# Side-chain substitutions in a minibinder against a CYTH domain protein

The target was a CYTH domain-containing protein from the Carnobacteriaceae. Its binding site spanned several strands and neighbouring loops, mixing charged side chains with hydrophobic ones.

Target sequence: MGTLIEKEIRTGLSEQDYHKLYQVFECQNRKKIMQENYYFDTKDFDLRHHQLGLRIRLDDIQAEYTLKEPLSDKQKLETTDILSLDDAKEHLTHGTFPKKHVSQKLDQYHIYDTDLCQIGSLKNERYEINTLQGLWVLDKSHFPNGISYELEFEYIHSTKPFFDFLETHAIPFQDIPTKLARAVSKL

The starting design was a minibinder of 68 residues, with three helices.

Starting sequence: SETEPERLLEELLRLAIRWRLSRDSRERAEIRRDIERIRERVRKDRSPMGRIAARAALRLLQQMEAEQ

Structure prediction before any mutation:
Amino acid sequence: MGTLIEKEIRTGLSEQDYHKLYQVFECQNRKKIMQENYYFDTKDFDLRHHQLGLRIRLDDIQAEYTLKEPLSDKQKLETTDILSLDDAKEHLTHGTFPKKHVSQKLDQYHIYDTDLCQIGSLKNERYEINTLQGLWVLDKSHFPNGISYELEFEYIHSTKPFFDFLETHAIPFQDIPTKLARAVSKL
Amino acid sequence: SETEPERLLEELLRLAIRWRLSRDSRERAEIRRDIERIRERVRKDRSPMGRIAARAALRLLQQMEAEQ
């Protein structure tokens, strides 16, 4: 589908609140999605300078090559190329990238595949809860410098259900850096 | 033989194309309602393809809401 708008809101969680929500969502009855994320930039941080995020993400089914561009406070443009797991592993091994929608967008910034290098990675344990109002995502992320916990809500109409949920379960809202920013931070 | 989530994902992709090509507000509203109905079906499907279809429907609805 190329480029689409992504609307999401998220909060950091204490370990205690993560386990509370694990029970609230009945995650023992849900599939745990294991994800590996690899992040890329140039040596001169050209993507960071443009507020861009570039990653290859693998799960049990497929991989995605994704560019995120800023649009507004809670909205991003997300350009995605779907890959087989085998193709993604080949690219990661050889330092190459698919020549599809993402590379076309990067060309507009004068950023070329040969200048890209891996700048960070993380492993993520995810549970997804699809409701009529949107998609809830409960994440446990293994960064180089530790473990963090997040609740995300990908919404269609508004963020109101997210804040109502936090109030109902007495969870404080915690604004946290992106997974990309945390994956590349040094201790 | 295709499974139901596979057929619904293909239908979502066809609806997305029609949405992008349509300039008729009534047709666009009908397409949006069709995508909402598909999402209501696939969000309950626990298969891997059902989850892929549910995410695709969500992204399309986010796009359509933003373009209003």

Each candidate was made from the best design so far and compared with it. All structures and binding outcomes were computed, and none was measured in the lab.

## R51W

Upon R51W, the complex was predicted to form far less readily, and the starting design was retained. On binder helix 3, R51 had rested against target I33, whereas tryptophan packed and hydrogen-bonded with target E128. New contacts did not guarantee a gain: the rigid ring may have fitted poorly where a flexible, charged chain had lain.

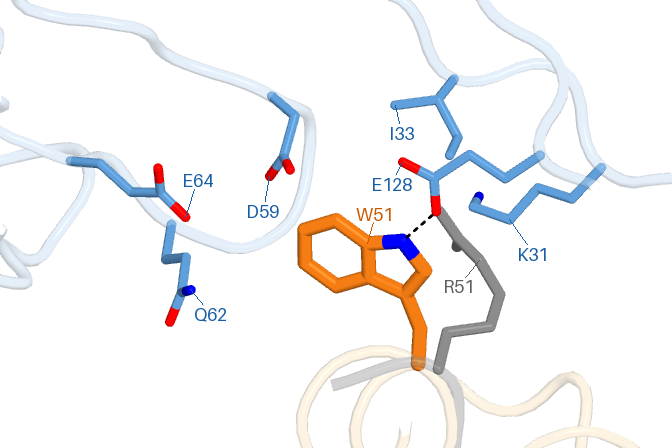
R51W (old side chain gray, new one orange), with target residues including I33 and E128 in blue. These views use one predicted model apiece and draw its polar contacts as dashes; a bond that most other predictions lack is treated as absent in the text.

## R20Q

After R20Q, the binder was predicted to hold the target more tightly, and this candidate became the best design so far. On binder helix 1, arginine had only grazed target M1, T3 and L4, and glutamine made no lasting contact. Shedding a long, charged side chain at the rim may have helped, but the contacts did not explain the gain.

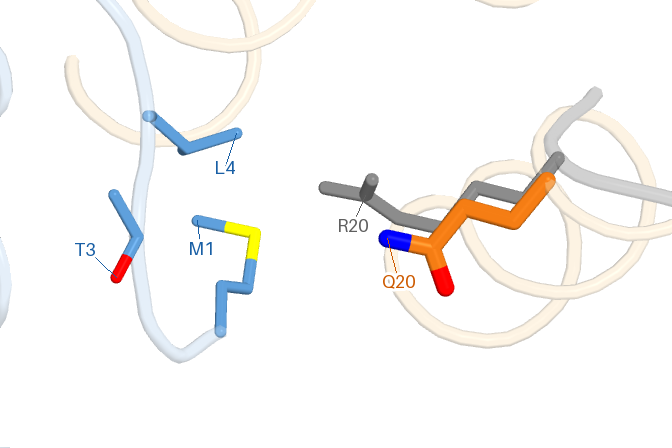
R20Q, with target M1, T3 and L4.

## A54K

With A54K introduced, the computed verdict was a large impairment, and the substitution was dropped. The alanine on helix 3 had just brushed target N130, and lysine packed against it. Binder R51 gained contact with target I61, but binder R43 lost its hydrogen bond to the target's N130 backbone and its packing on T131, while binder L13 left target M1. Lysine probably crowded a tight space.

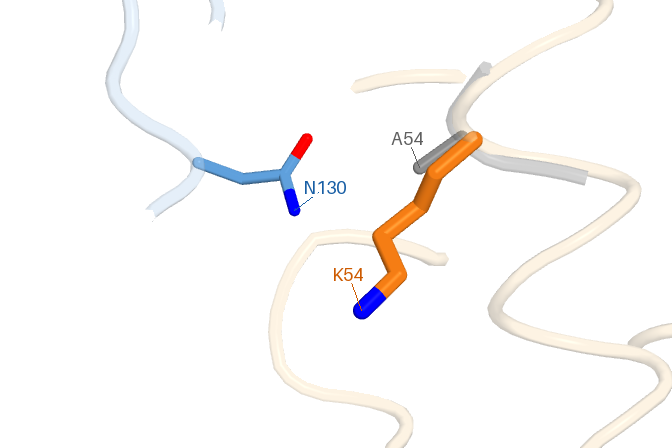
A54K, with target N130.

## E10I

Next to the best design so far, the E10I candidate was predicted to bind worse and was set aside. Neither side chain at this helix 1 position touched the target consistently, so the contacts offered no explanation. Isoleucine generally favours helices less than glutamate does, which may have mattered.

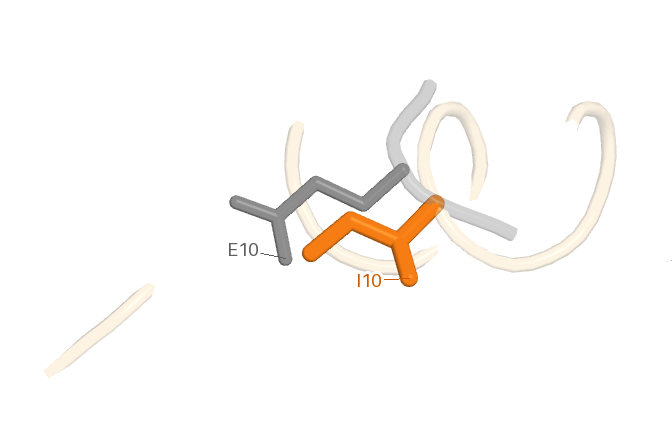
E10I, with no target residue close enough to draw.

## R55H

The substitution R55H left predicted binding about unchanged and was not adopted. On helix 3, arginine had formed salt bridges with target E128 and E154 and packed on L135, but it lay near the like charge of target R126. Histidine simply hydrogen-bonded to E128.

Elsewhere, binder R51 gained a salt bridge to E128, binder R39 hydrogen-bonded to target N130, and binder I52 lost target I61. Relief from repulsion and the new bonds may have balanced the losses.

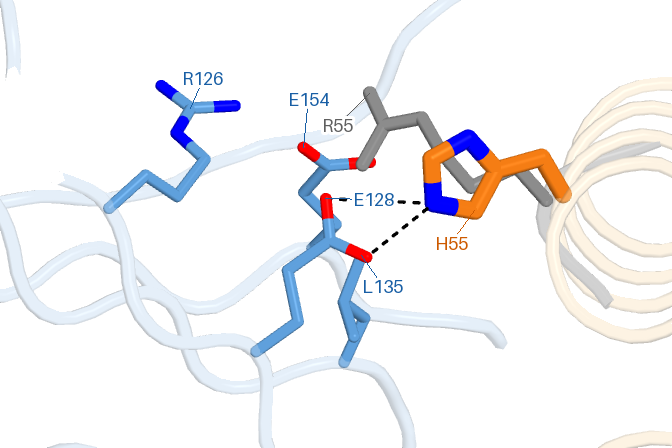
R55H, with target R126, E128, L135 and E154.

## L61F

L61F was predicted to reduce affinity sharply and was discarded. The leucine on binder helix 3 had packed against target I156. The candidate had no reliable binding arrangement from which to read new contacts. Both side chains are hydrophobic, so the likely difficulty was the ring's size and shape.

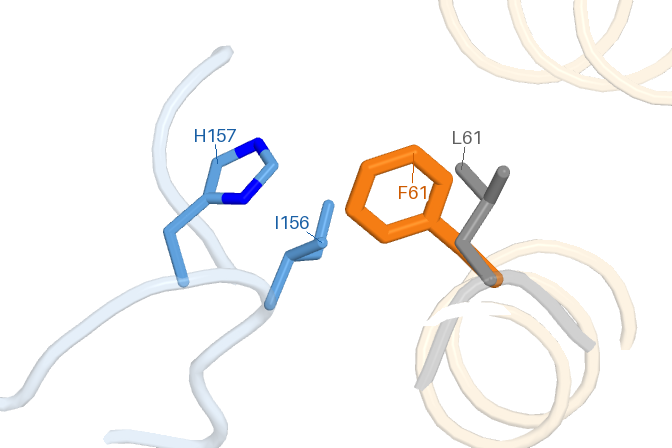
L61F, laid onto the earlier design's pose, with target I156 and H157.

## R39G, E40Q and E65R

Upon R39G, E40Q and E65R together, the complex was predicted to form far less readily, and none was kept. On binder helix 2, R39 had hydrogen-bonded to the target backbone at T131 and L132, and E40 had packed on L132. On helix 3, E65 had hydrogen-bonded to target H157.

The candidate could not be placed with confidence. Glycine removed a bonding side chain and can weaken a helix, while E65R reversed a charge, but their effects could not be separated.

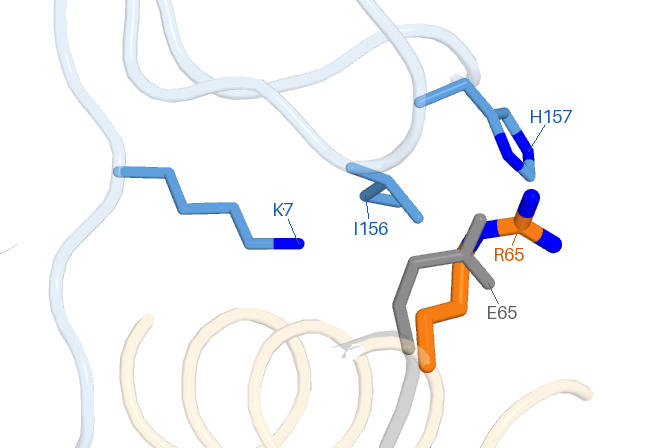
E65R, with target K7, I156 and H157.

## I52R

After I52R, the binder was expected to hold on more loosely, so isoleucine stayed. From helix 3 it had packed on the target's loop residues I61 and Q62. Arginine only skimmed that glutamine, and binder L13 lost target M1. A charged chain was probably a poor replacement beside the target's isoleucine.

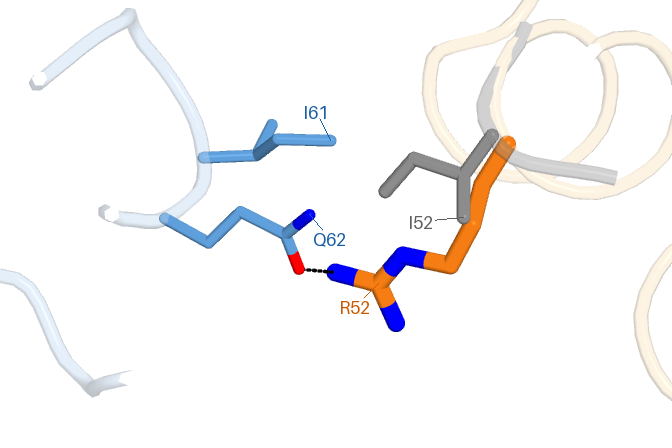
I52R, with target I61 and Q62.

## L58Y

With L58Y introduced, the computed verdict was a severe impairment, and the candidate was rejected. The leucine on helix 3 had packed against target L135 and I156, and with tyrosine no dependable pose emerged. This hydrophobic patch plausibly had no room for a ring or no partner for its hydroxyl.

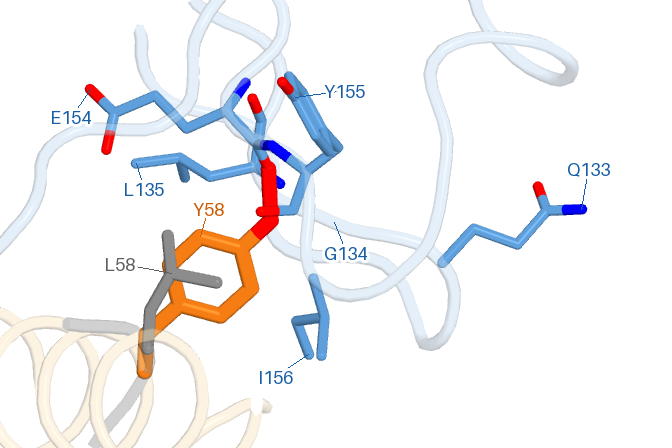
L58Y, with target residues including L135 and I156.

## R39Y and Q62M

Next to the best design so far, the candidate with R39Y and Q62M was predicted to bind worse and was not kept. Binder Y39 retained arginine's hydrogen bond to the target's T131 backbone, lost the one to L132, packed on T131 and bonded to N130.

On helix 3, binder Q62 had hydrogen-bonded to the target backbone at K7 and Y155. Methionine packed on K7, E154 and Y155 but made neither bond. Binder E65 gained packing on target I156, while binder R59 lost it on target E6. The missing glutamine bonds were a plausible cause, although neither substitution was tested alone.

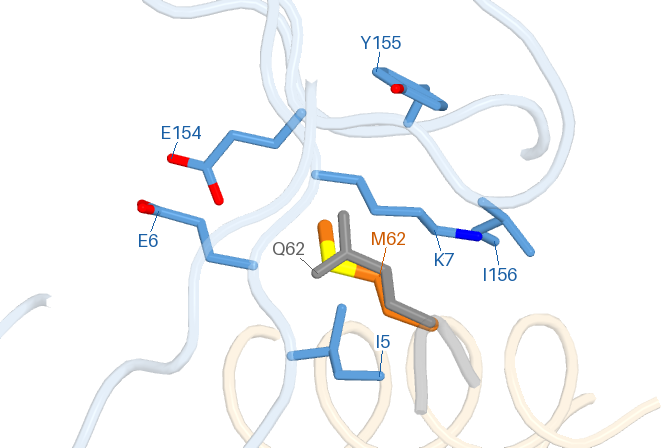
Q62M, with target residues including K7, E154 and Y155.

## L13I and R55A

The paired substitutions L13I and R55A brought a steep decline in predicted binding and were dropped. On helix 1, L13 had packed on target M1. Alanine at binder position 55 could replace neither arginine's salt bridges to target E128 and E154 nor the hydrogen bond histidine had offered. This may have been costly, but with no trustworthy pose and two substitutions, the cause remained open.

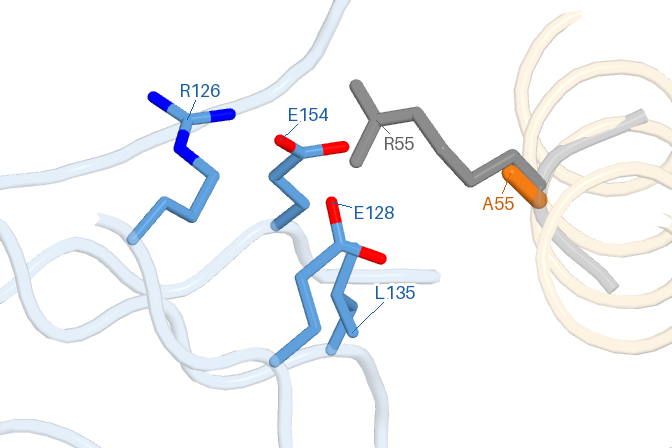
R55A, laid onto the earlier design's pose, with target R126, E128, L135 and E154.

## R51K and L61F

R51K with L61F was predicted to reduce affinity greatly, and both were discarded. In the best design so far, binder R51 packed on target I33 and E128 and formed a salt bridge with target D59, while binder L61 met target I156. The binder's placement became uncertain, as with L61F alone, so this said little about lysine beyond its failure to compensate.

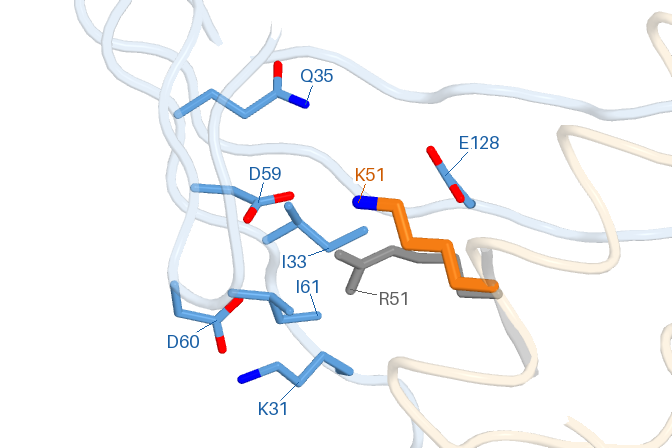
R51K, laid onto the earlier design's pose, with target residues including I33, D59 and E128.

## E11R, R39Y and R43I

Upon E11R, R39Y and R43I, the complex was predicted to form more readily, and all three were carried forward. Position 11, on binder helix 1, had no persistent target contact before or after. On helix 2, Y39 kept a hydrogen bond to the target's T131 backbone and traded the one to L132 for packing on L132 and I156. Binder I43 packed on target N130, T131 and L132, as arginine had, without its backbone bond to N130.

Binder L13 and I52 lost their packing on target M1 and I61, respectively. Less polar side chains around target L132 may have outweighed this, though the comparison could not credit any single substitution.

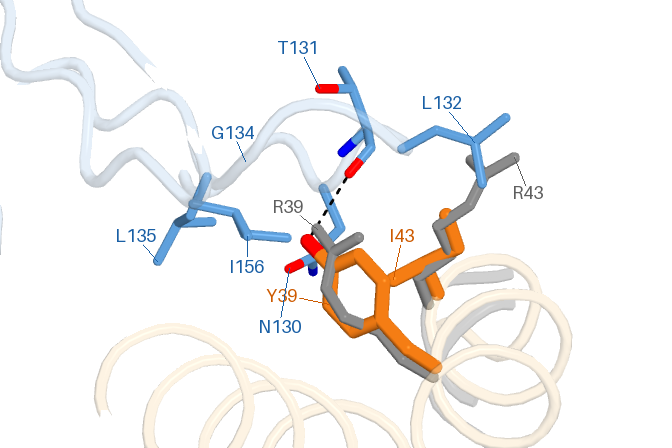
R39Y and R43I, with target residues including N130, T131, L132 and I156.

## A54H

After A54H, the binder was predicted to hold on far more loosely, and alanine was retained. Where alanine had scarcely reached target N130, histidine hydrogen-bonded to it and packed on both N130 and L135. Binder R51 also gained a salt bridge to target D60. These additions did not explain the decline, but together with A54K the result suggested that this position needed to stay small.

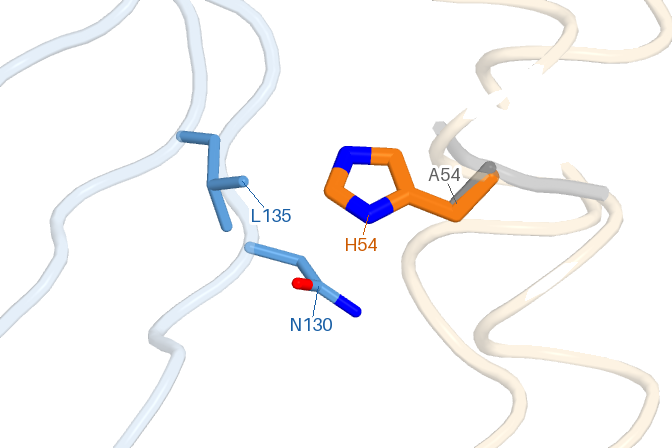
A54H, with target N130 and L135.

## I43R, I52P and R55I

With I43R, I52P and R55I introduced, the computed verdict was a large impairment, and none was adopted. Binder R43 regained its bond to the target's N130 backbone. Proline lost the light contacts binder I52 had made with target I61 and Q62, and binder I55 only grazed target E128, where arginine had formed a salt bridge.

Binder Y39 bonded to target N130 but left L132 and I156, and binder P48 left target I61. Proline may have distorted helix 3, and isoleucine offered glutamate no polar partner, but the blame could not be divided.

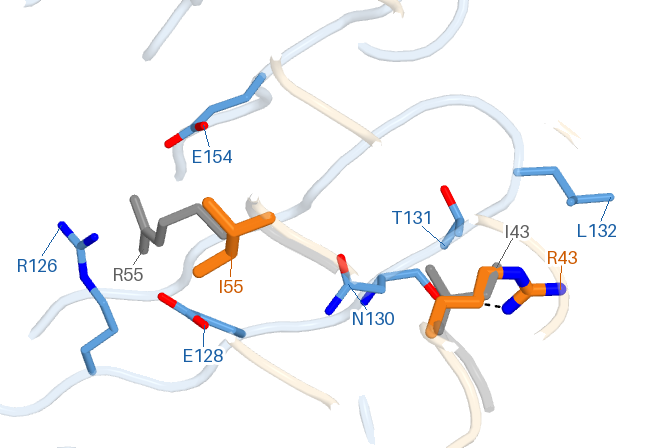
I43R and R55I, with target residues including E128, N130, T131 and L132.

## I43R

Next to the best design so far, the I43R candidate was predicted to bind worse, so isoleucine remained. Arginine packed on the same target residues, N130, T131 and L132, and added a hydrogen bond to the N130 backbone. This reversal isolated position 43 and supported isoleucine there, perhaps because one bond did not repay the cost of confining a flexible, charged chain.

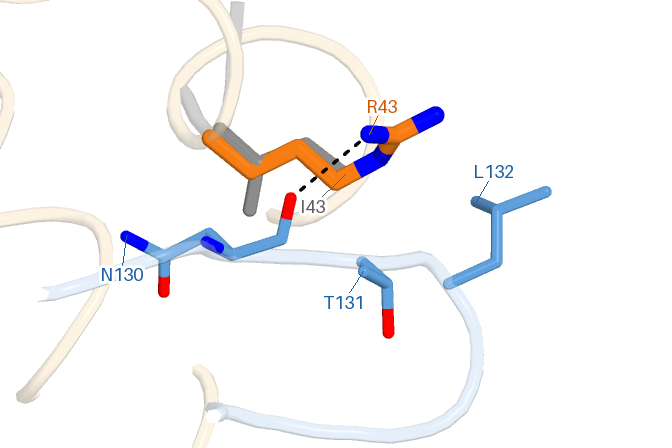
I43R, with target N130, T131 and L132.

## R55H and E65F

The substitutions R55H and E65F improved predicted binding, and both were kept. Binder H55 replaced the salt bridge to target E128 with a hydrogen bond and removed the like-charge pairing with target R126. Near the end of helix 3, E65 had bonded to and packed on target H157, whereas phenylalanine packed on both I156 and H157. Binder Q62 also gained packing on target E6.

Since R55H alone had been neutral, the added hydrophobic contact was a plausible source of the gain. That test used an earlier design, however, and E65F was never tried alone.

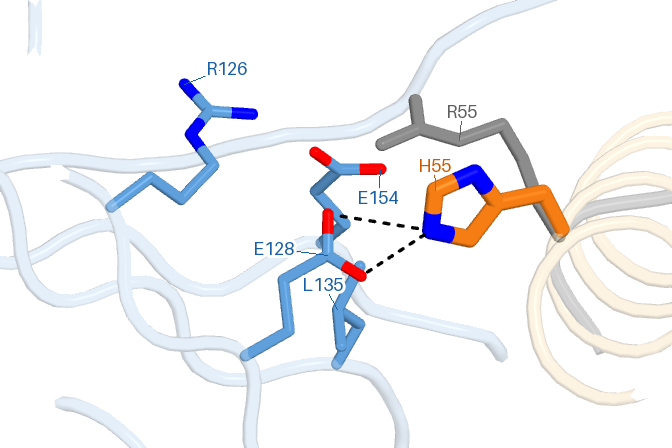
R55H, with target R126, E128, L135 and E154.

## The final design

The best design overall carried E11R, R20Q, R39Y, R43I, R55H and E65F. It was predicted to bind far better than the starting design, with a confidently modelled interface.

Final sequence: SETEPERLLERLLRLAIRWQLSRDSRERAEIRRDIERIYERVIKDRSPMGRIAAHAALRLLQQMFAEQ

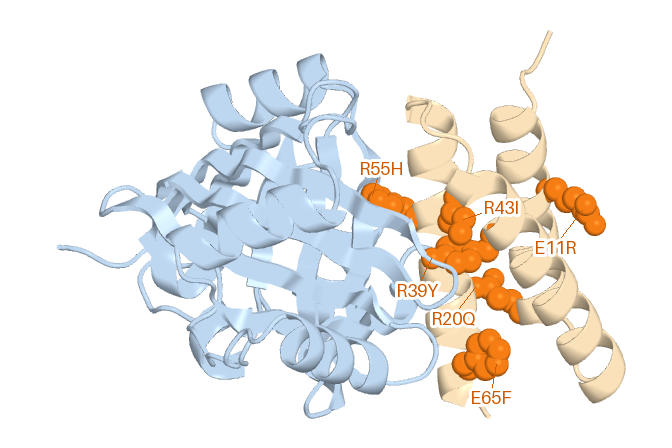
The final complex, with the target pale blue, the binder pale orange and side chains that differ from the start as orange spheres.

## What the predictions favoured

Binder helix 3 carried most of the interface. The predictions favoured leucine at 58 and 61 against the target's L135 and I156 patch, a small residue at 54, and a polar partner for target E128 at 55. Binder R59 formed salt bridges with target E6, E78 and E154, and binder Q63 bonded to the target's I5 backbone, though neither was varied. Binder Q62 supplied further backbone hydrogen bonds that appeared worth preserving.

On helix 2, isoleucine was favoured over arginine at 43, against the target's N130 to L132 segment. Aromatic side chains at binder positions 39 and 65 reached target I156, although both were adopted only alongside other substitutions. On helix 1, glutamine was preferred to arginine at 20.

The predictions argued against lysine or histidine at binder position 54, the rings tried at 51, 58 and 61, arginine at 52, and isoleucine at 10. Fit appeared to matter more than added contacts, since several candidates gained hydrogen bonds and were still predicted to bind worse.